The binder covered a largely helical face of a DinB-like domain-containing protein from Puniceicoccales, together with two flanking loops. The surface mixed nonpolar side chains with histidines and arginines.

Target sequence: MTALIADNISCLEQGRELLRTLPAELYHQKCPQCFNSTMGGHMRHNTDHYECFLKGYATGRVDYDDRTRDTMIETDPAYAEGVLARLADGLEQMDASLLDAPLQVKMDGGESQEWSPSSVRRELQFLLSHTIHHYALMVAIGQCSGFNTFPDRFGVAPSTLKHRAVRA

Starting design, a 77-residue minibinder: GKASELLELIKSAPEENAKGILRLIYHIGGVPLPEPVTAETITEEDLEDLFEGDDEAFDDAIDLIQELFEEQQRAQR

Structure prediction before any mutation:
């Protein structure tokens, strides 16, 4: 299993760690300071994208606009934790030899009808960065409510951590 | 530059969202938001100090804030 696949799995496992300890009330509480969004909404956004990728990558097409938008993921942290576990298992079972296989991707703009050329590797890089960014939003939402007990380095990109570590 | 672009995005945000955006940006930069920092007081120099010339971190912050504005628009429809 390559480092890229392992990083995506580790990212989902960080989400599972949060969901096991997060008070359920905070998970679905709207945060006016963060565009009235919820931690649950950001988690569903993440799981929807991984679902689309796993559904489509072996066919050569990934349609991120074809999301199920399962509302249980937004509102029930135990349910969402189970979804993350299933997605992590799906990533573990990927054939790493397909990393450079070409894909056609339809990316969410709501109105886009265009497919873009990509690869399995490029989409995994996107999924990792995209998920980490939404984790950063979940941290911001938690901080608005006084919750600060996130997993270590939750919502911080590995490249940002490396930049900080080598700075004189 | 990128710090000027990010500053414009921060200042263009609705006032009610400004603190959440600042918390997000400082978290991307790997440090807690200092209590006195507001959308009215933050400067390009503050953002340069936060990201320490990491253009990738600037791009991540800019892209994420733009995505949030777009999501807010879609949610209001």
């Amino acid at each position: 299993m390559t480092a890229l696949i392992a990083d995506n799995i580790s990212c989902l496992e960080q989400g599972r760690e949060l969901l096991r300890t997060l008070p359920a009330e905070l998970y679905h509480q709207k945060c006016p300071q963060c565009f009235n969004s919820t931690m649950g909404g950001h988690m569903r956004h993440n799981t929807d994208h991984y679902e689309c990728f796993l559904k489509g990558y072996a066919t050569g097409r990934v349609d991120y606009d074809d999301r199920t938008r399962d509302t249980m993921i937004e509102t029930d942290p135990a349910y969402a934790e189970g979804v993350l576990a299933r997605l992590a298992d799906g990533l573990e079972q990927m054939d790493a030899s397909l990393l450079d296989a070409p894909l056609q991707v339809k990316m969410d703009g709501g109105e886009s009808q265009e497919w873009s050329p990509s690869s399995v590797r490029r989409e995994l890089q996107f999924l990792l960065s995209h998920t980490i960014h939404h984790y950063a939003l979940m941290v911001a939402i938690g901080q608005c409510s006084g919750f600060n007990t996130f997993p270590d380095r939750f919502g911080v990109a590995p490249s940002t951590l490396k930049h900080r570590a080598v700075r004189a | 530059g990128k710090a000027s672009e990010l500053l414009e995005l921060i200042k263009s945000a609705p006032e009610e969202n400004a603190k959440g955006i600042l918390r997000l940006i400082y978290h991307i930069g790997g440090v807690p938001l200092p209590e006195p920092v507001t959308a009215e007081t933050i400067t390009e120099e503050d953002l340069e100090d936060l990201f320490e010339g990491d253009d990738e971190a600037f791009d991540d912050a800019i892209d994420l804030i733009q995505e949030l504005f777009e999501e807010q628009q879609r949610a209001q429809r």

Binder helices 2 and 4 lay against target H133, A136, L137 and A140 and the loop bearing F35, while a binder loop reached target H163 and R164. All structures and binding changes here came from computation, and none was checked by experiment. Every swap refers to a binder residue.

## Variant 1: R23A

R23, on binder helix 2, rested against target A140 and Q143. Cutting it back to alanine was predicted to leave binding about the same, and the starting design remained the current lead.

A23 still touched both residues. Binder K19 reached target C144, while binder E52 lost its salt bridge to target R164. The arginine's length and charge appeared dispensable here.

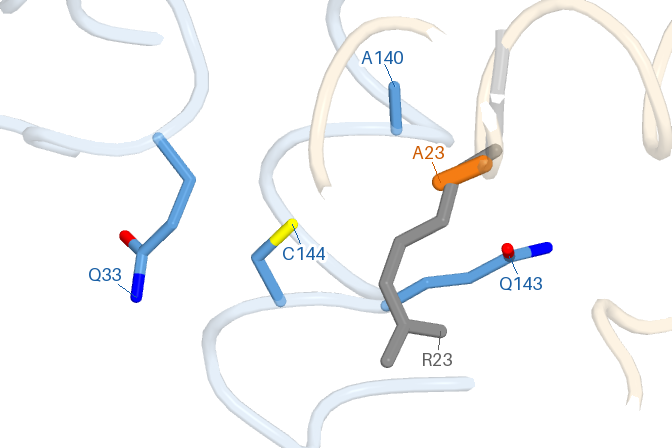
R23A near target Q33, A140, Q143 and C144, with the old side chain gray, the new one orange and target residues blue, as in all close-ups. These views use one predicted model apiece and draw its polar contacts as dashes; only those that persist from model to model count as bonds in the text.

## Variant 2: R23K+L64V

R23 again started against target A140 and Q143, and L64, on helix 4, lay on target H133 and L137. The pair of swaps was expected neither to help nor to hurt, so neither was kept.

K23 moved to target C144, V64 held only H133, and binder K19 left target Q33. Both positions seemed tolerant, although opposing effects could have canceled.

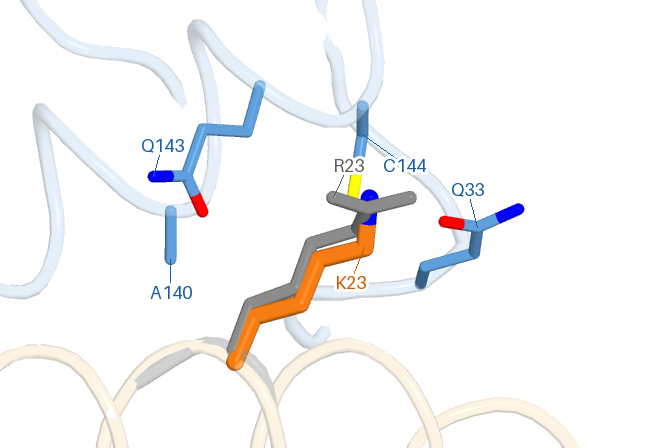
R23K with target Q33, A140, Q143 and C144.

## Variant 3: E16Q

E16, on helix 2, only grazed target P32 and Q33. Predicted affinity hardly moved with glutamine in its place, and the lead stood.

Q16 was just as peripheral, which probably explains why removing the charge mattered little. Elsewhere, binder E67 gained a hydrogen bond to target H130, and binder R23 left target A140.

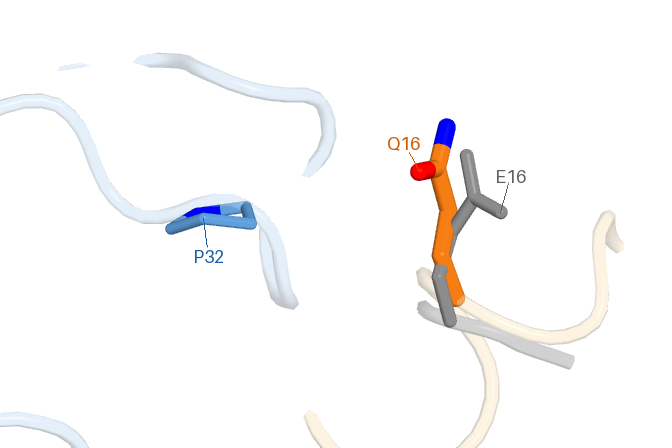
E16Q beside target P32.

## Variant 4: E16S+N17V

Next to the lightly engaged E16, binder N17 hydrogen-bonded to the backbone of target P32 and leaned on F35. Replacing both was predicted to weaken binding, and the variant was dropped.

The complex could not be modelled reliably, so its contacts were unknown. Valine cannot make asparagine's side-chain hydrogen bond and suits helices less well than many residues, making N17V a plausible cause, but it was not tested alone.

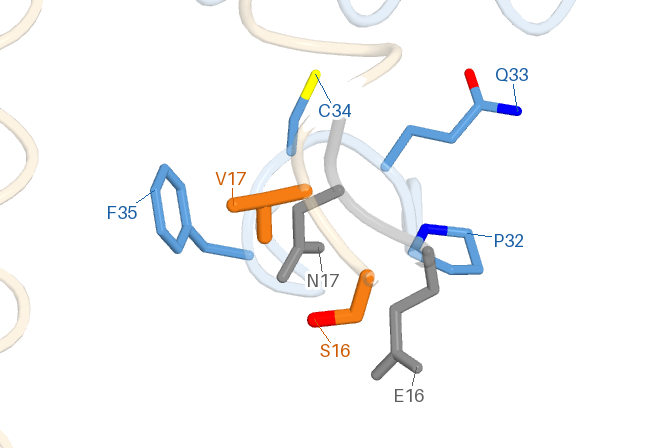
E16S and N17V with target P32, Q33, C34 and F35.

## Variant 5: L64Q

This swap put a polar side chain where L64 had touched target H133 and L137. The predicted stability of the complex was essentially unchanged, and leucine stayed.

Q64 lay against H133 and hydrogen-bonded to it, but no longer reached L137. Binder H27 added a hydrogen bond to the backbone of target G155, and the salt bridge from binder E52 to target R164 disappeared. Polar gains may have roughly offset the losses.

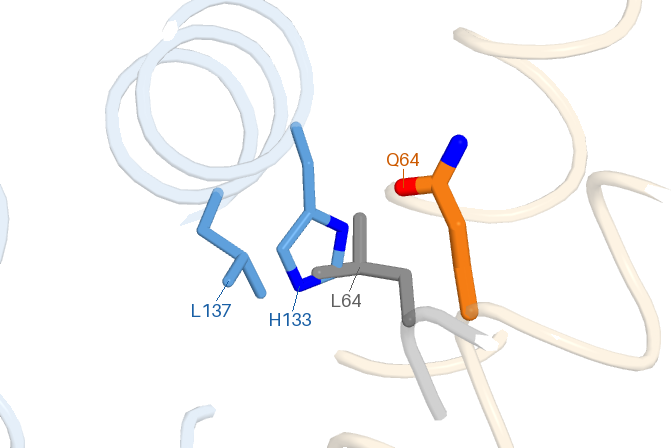
L64Q with target H133 and L137.

## Variant 6: L64M

The same leucine, set against target H133 and L137, became methionine. This was predicted to strengthen binding, and the variant became the current lead.

M64 touched H133, binder R23 gained a hydrogen bond to target Q33, and binder E52 again lost its salt bridge to target R164. These contacts did not clearly explain the gain. A flexible, nonpolar chain may simply have fitted the histidine's surroundings better than branched leucine or valine, or polar glutamine.

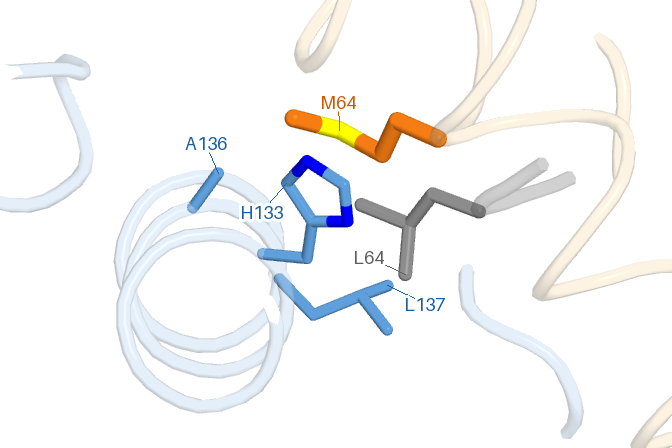
L64M with target H133, A136 and L137.

## Variant 7: G20N+F51D

G20, on helix 2, brushed target Q33, C34 and A140, whereas F51, on helix 3, had no consistent contact with the target. Together the swaps were expected to reduce affinity sharply, and the lead was retained.

No trustworthy binding arrangement emerged. Asparagine might have crowded the space beside the target loop, or trading an aromatic ring for a charge might have disturbed the binder's own fold. The two possibilities could not be separated.

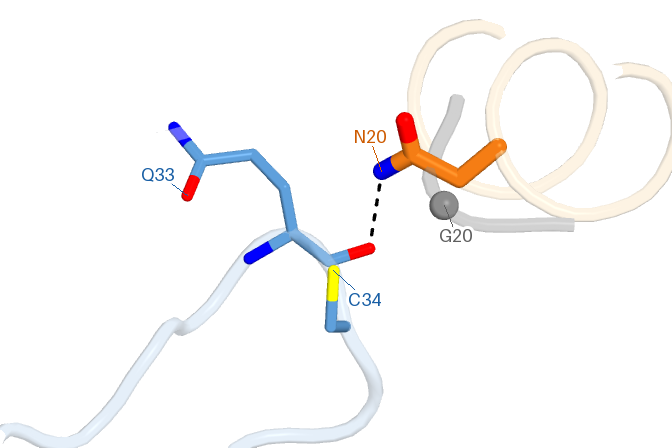
G20N beside target Q33 and C34.

## Variant 8: D54L

D54 sat in the binder loop before helix 4, touching target H163. Leucine there was predicted to stabilize the complex greatly, and it joined M64 in the current lead.

L54 contacted both T160 and H163 of the target. Binder V31 also settled against target R164, although binder N17 lost a hydrogen bond to the backbone of target F35. A medium-sized nonpolar side chain probably covered the threonine methyl and histidine ring well, without the cost of partly burying a carboxylate.

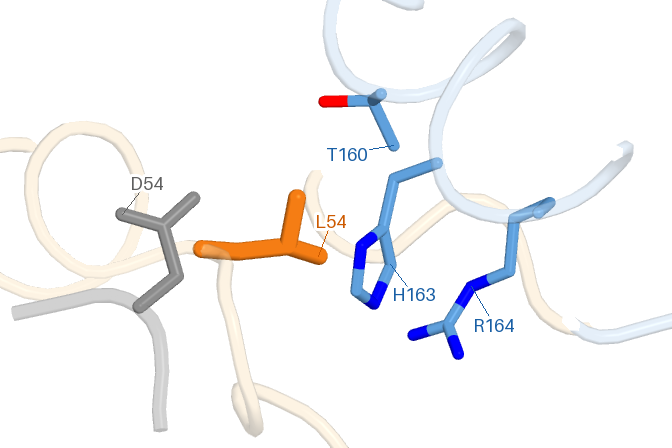
D54L with target T160, H163 and R164, the old binder superimposed on the new pose.

## Variant 9: Q72R

Q72, toward the end of helix 4, lay against target F35. Arginine made no appreciable difference to predicted binding and was not adopted.

R72 kept the same contact. Both side chains can lay their methylene groups along an aromatic ring, so the tip and its charge probably mattered little.

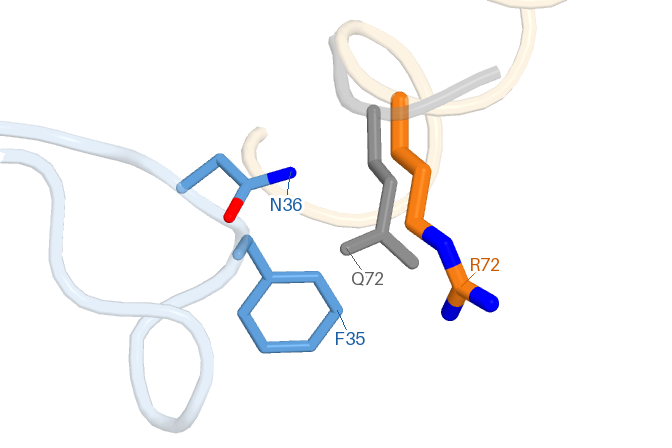
Q72R with target F35 and N36.

## Variant 10: G20M+M64G

G20 skimmed target Q33, C34 and A140, and in the current lead M64 nestled against target H133, H134 and L137. Exchanging the two residue types was expected to hurt badly, so the lead did not change.

M20 reached target C34, F35 and A140, and binder N17 hydrogen-bonded to the Q33 backbone, but G64 scarcely met H133. Binder D60 also lost its hold on H133, and binder R23 left target Q143. Glycine probably left a gap and loosened helix 4, though crowding by M20 could also have contributed.

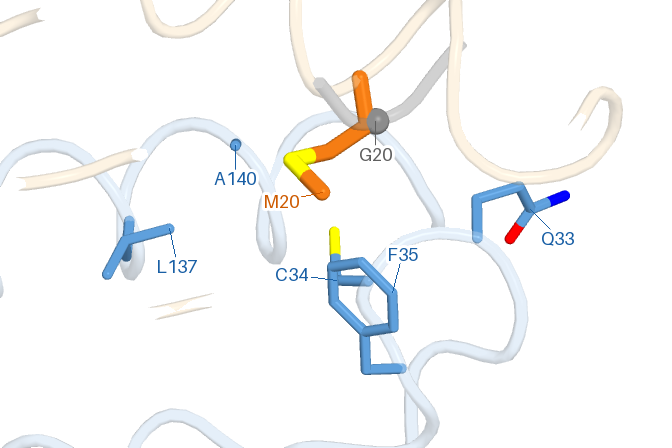
G20M with target Q33, C34, F35, L137 and A140.

## Variant 11: A57F

A57, early in helix 4, made only glancing contact with target H133. With phenylalanine there, the complex was predicted to be strongly destabilized, and alanine was kept.

F57 lay against target T160 and H163, and the binder shifted. Target R164 lost its contact with binder V31 and its hydrogen bonds to the backbones of binder G29 and L50, bonding to those of H27 and I28 instead. Binder N17 regained its bond to the target F35 backbone. The ring apparently forced a poorer fit in a region already served by L54.

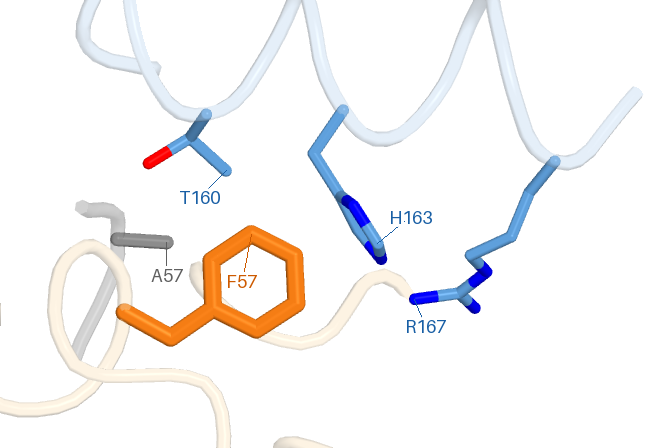
A57F with target T160, H163 and R167, the old binder superimposed on the new pose.

## Variant 12: D60L+L68W

On helix 4, D60 hydrogen-bonded to target S129 and H133, and L68 rested on target F35 and L137. The combination was predicted to weaken binding substantially and was set aside.

L60 still touched H133 but could make neither hydrogen bond, while W68 reached the same partners as leucine. The missing bonds, the bulk of tryptophan or both could have been responsible.

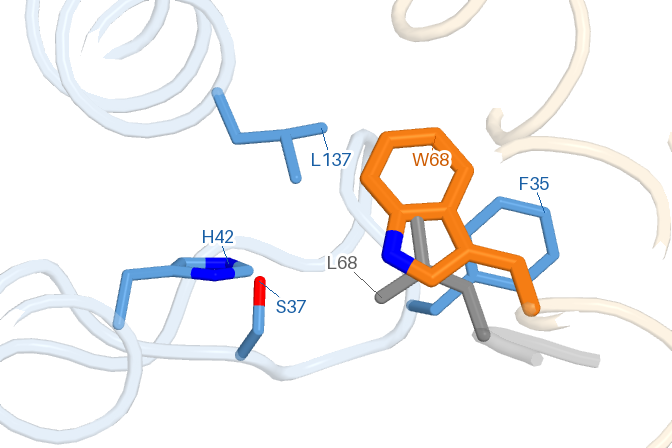
L68W with target F35, S37, H42 and L137.

## Variant 13: H27F

H27, on helix 2, fitted among target A136, V139, G155 and V156 and hydrogen-bonded to the F154 backbone. Phenylalanine was expected to reduce affinity, so histidine stayed.

F27 kept those neighbors but lacked the hydrogen bond, and binder V31 came away from target R164. The site seemed to favor a ring that could also satisfy the target's backbone.

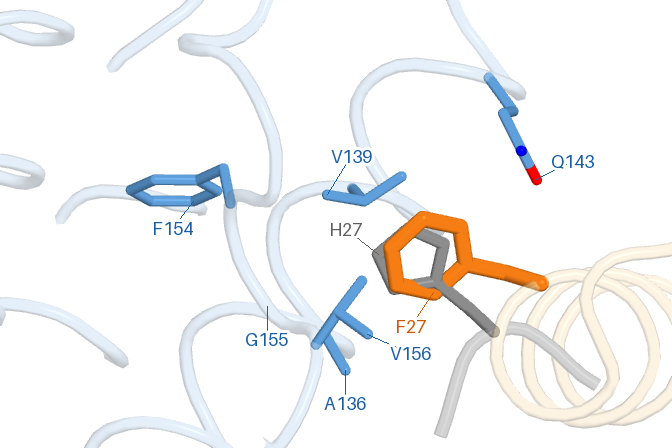
H27F with target A136, V139, Q143, F154, G155 and V156.

## Variant 14: L54F

Binder L54, lying over target T160 and H163, was enlarged to phenylalanine. The swap was predicted to destabilize the complex markedly, and the current lead held.

F54 additionally reached target S159, to which binder E56 now hydrogen-bonded. However, binder H27 lost target G155, and binder V31 lost target R164. The rigid ring was probably too large to sit here without disturbing neighboring contacts.

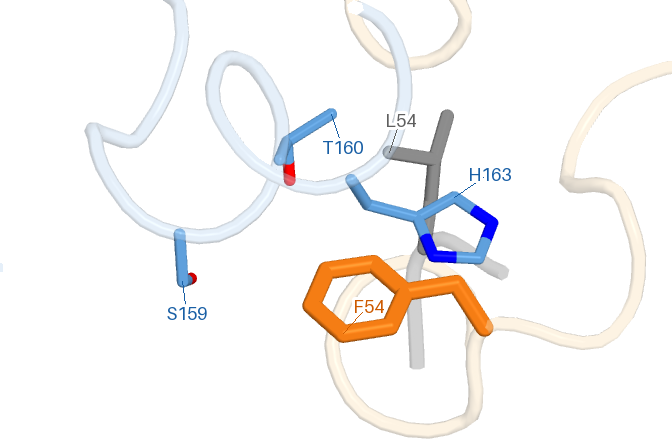
L54F with target S159, T160 and H163, the old binder superimposed on the new pose.

## Variant 15: G29A+L68Q

The backbone of G29, at the end of helix 2, hydrogen-bonded to target R164, and L68 lay against target F35 and L137. These two swaps were expected to enhance affinity, and both were carried forward.

A29 kept the backbone bond and Q68 kept both neighbors, so the contacts offered no explanation. Alanine may have steadied the helix, or glutamine may have suited a partly exposed site, but neither could be credited alone.

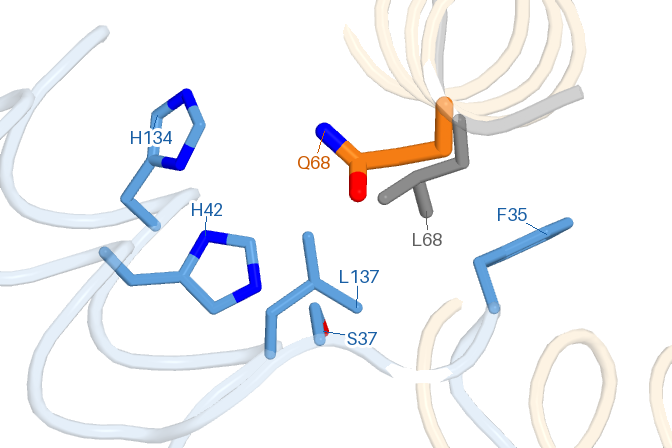
L68Q with target F35, S37, H42, H134 and L137.

## The final design

The best design overall carried G29A+D54L+L64M+L68Q. It was predicted to bind far more strongly than the start, with a confidently modelled interface.

Final sequence: GKASELLELIKSAPEENAKGILRLIYHIAGVPLPEPVTAETITEEDLEDLFEGLDEAFDDAIDMIQEQFEEQQRAQR

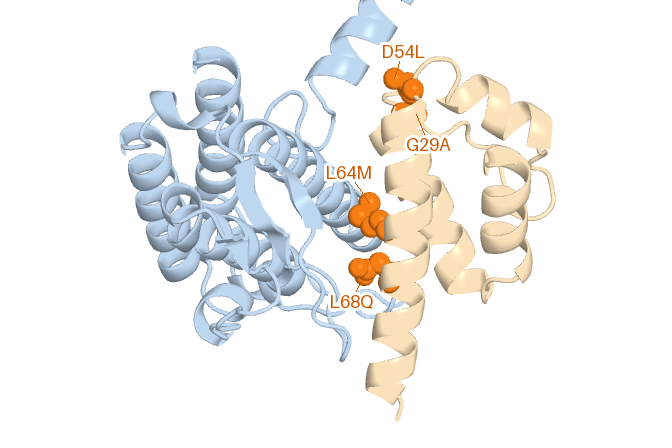
The whole final complex, with the target pale blue, the binder pale orange and side chains that differ from the start as orange spheres.

## What this target wants

The predictions favored close-fitting side chains at a few key positions. The clearest was binder 54, where leucine suited target T160 and H163 far better than aspartate or phenylalanine. Flexible methionine was preferred at 64, against target H133, H134 and L137. At 27, histidine supplied both a ring and a hydrogen bond to the target F154 backbone.

Around these, binder L24 covered target A136 and L137, and binder N17, I21, Q68, F69 and Q72 surrounded target F35. The backbones of binder A29 and L50 held target R164. Keeping the hydrogen-bonding N17 and D60, a small residue at 20 and F51 looked prudent, although each was changed only in a pair. Likewise, A29 and Q68 were favored only together. Positions 16, 23 and 72 tolerated the single swaps tried.

The predictions argued against bulky rings at 54 and 57 and against removing the hydrogen bond at 27. Glycine at 64 and tryptophan at 68 were also suspect, on evidence from paired swaps. Reaching more of the target was not favored when it displaced contacts already in place.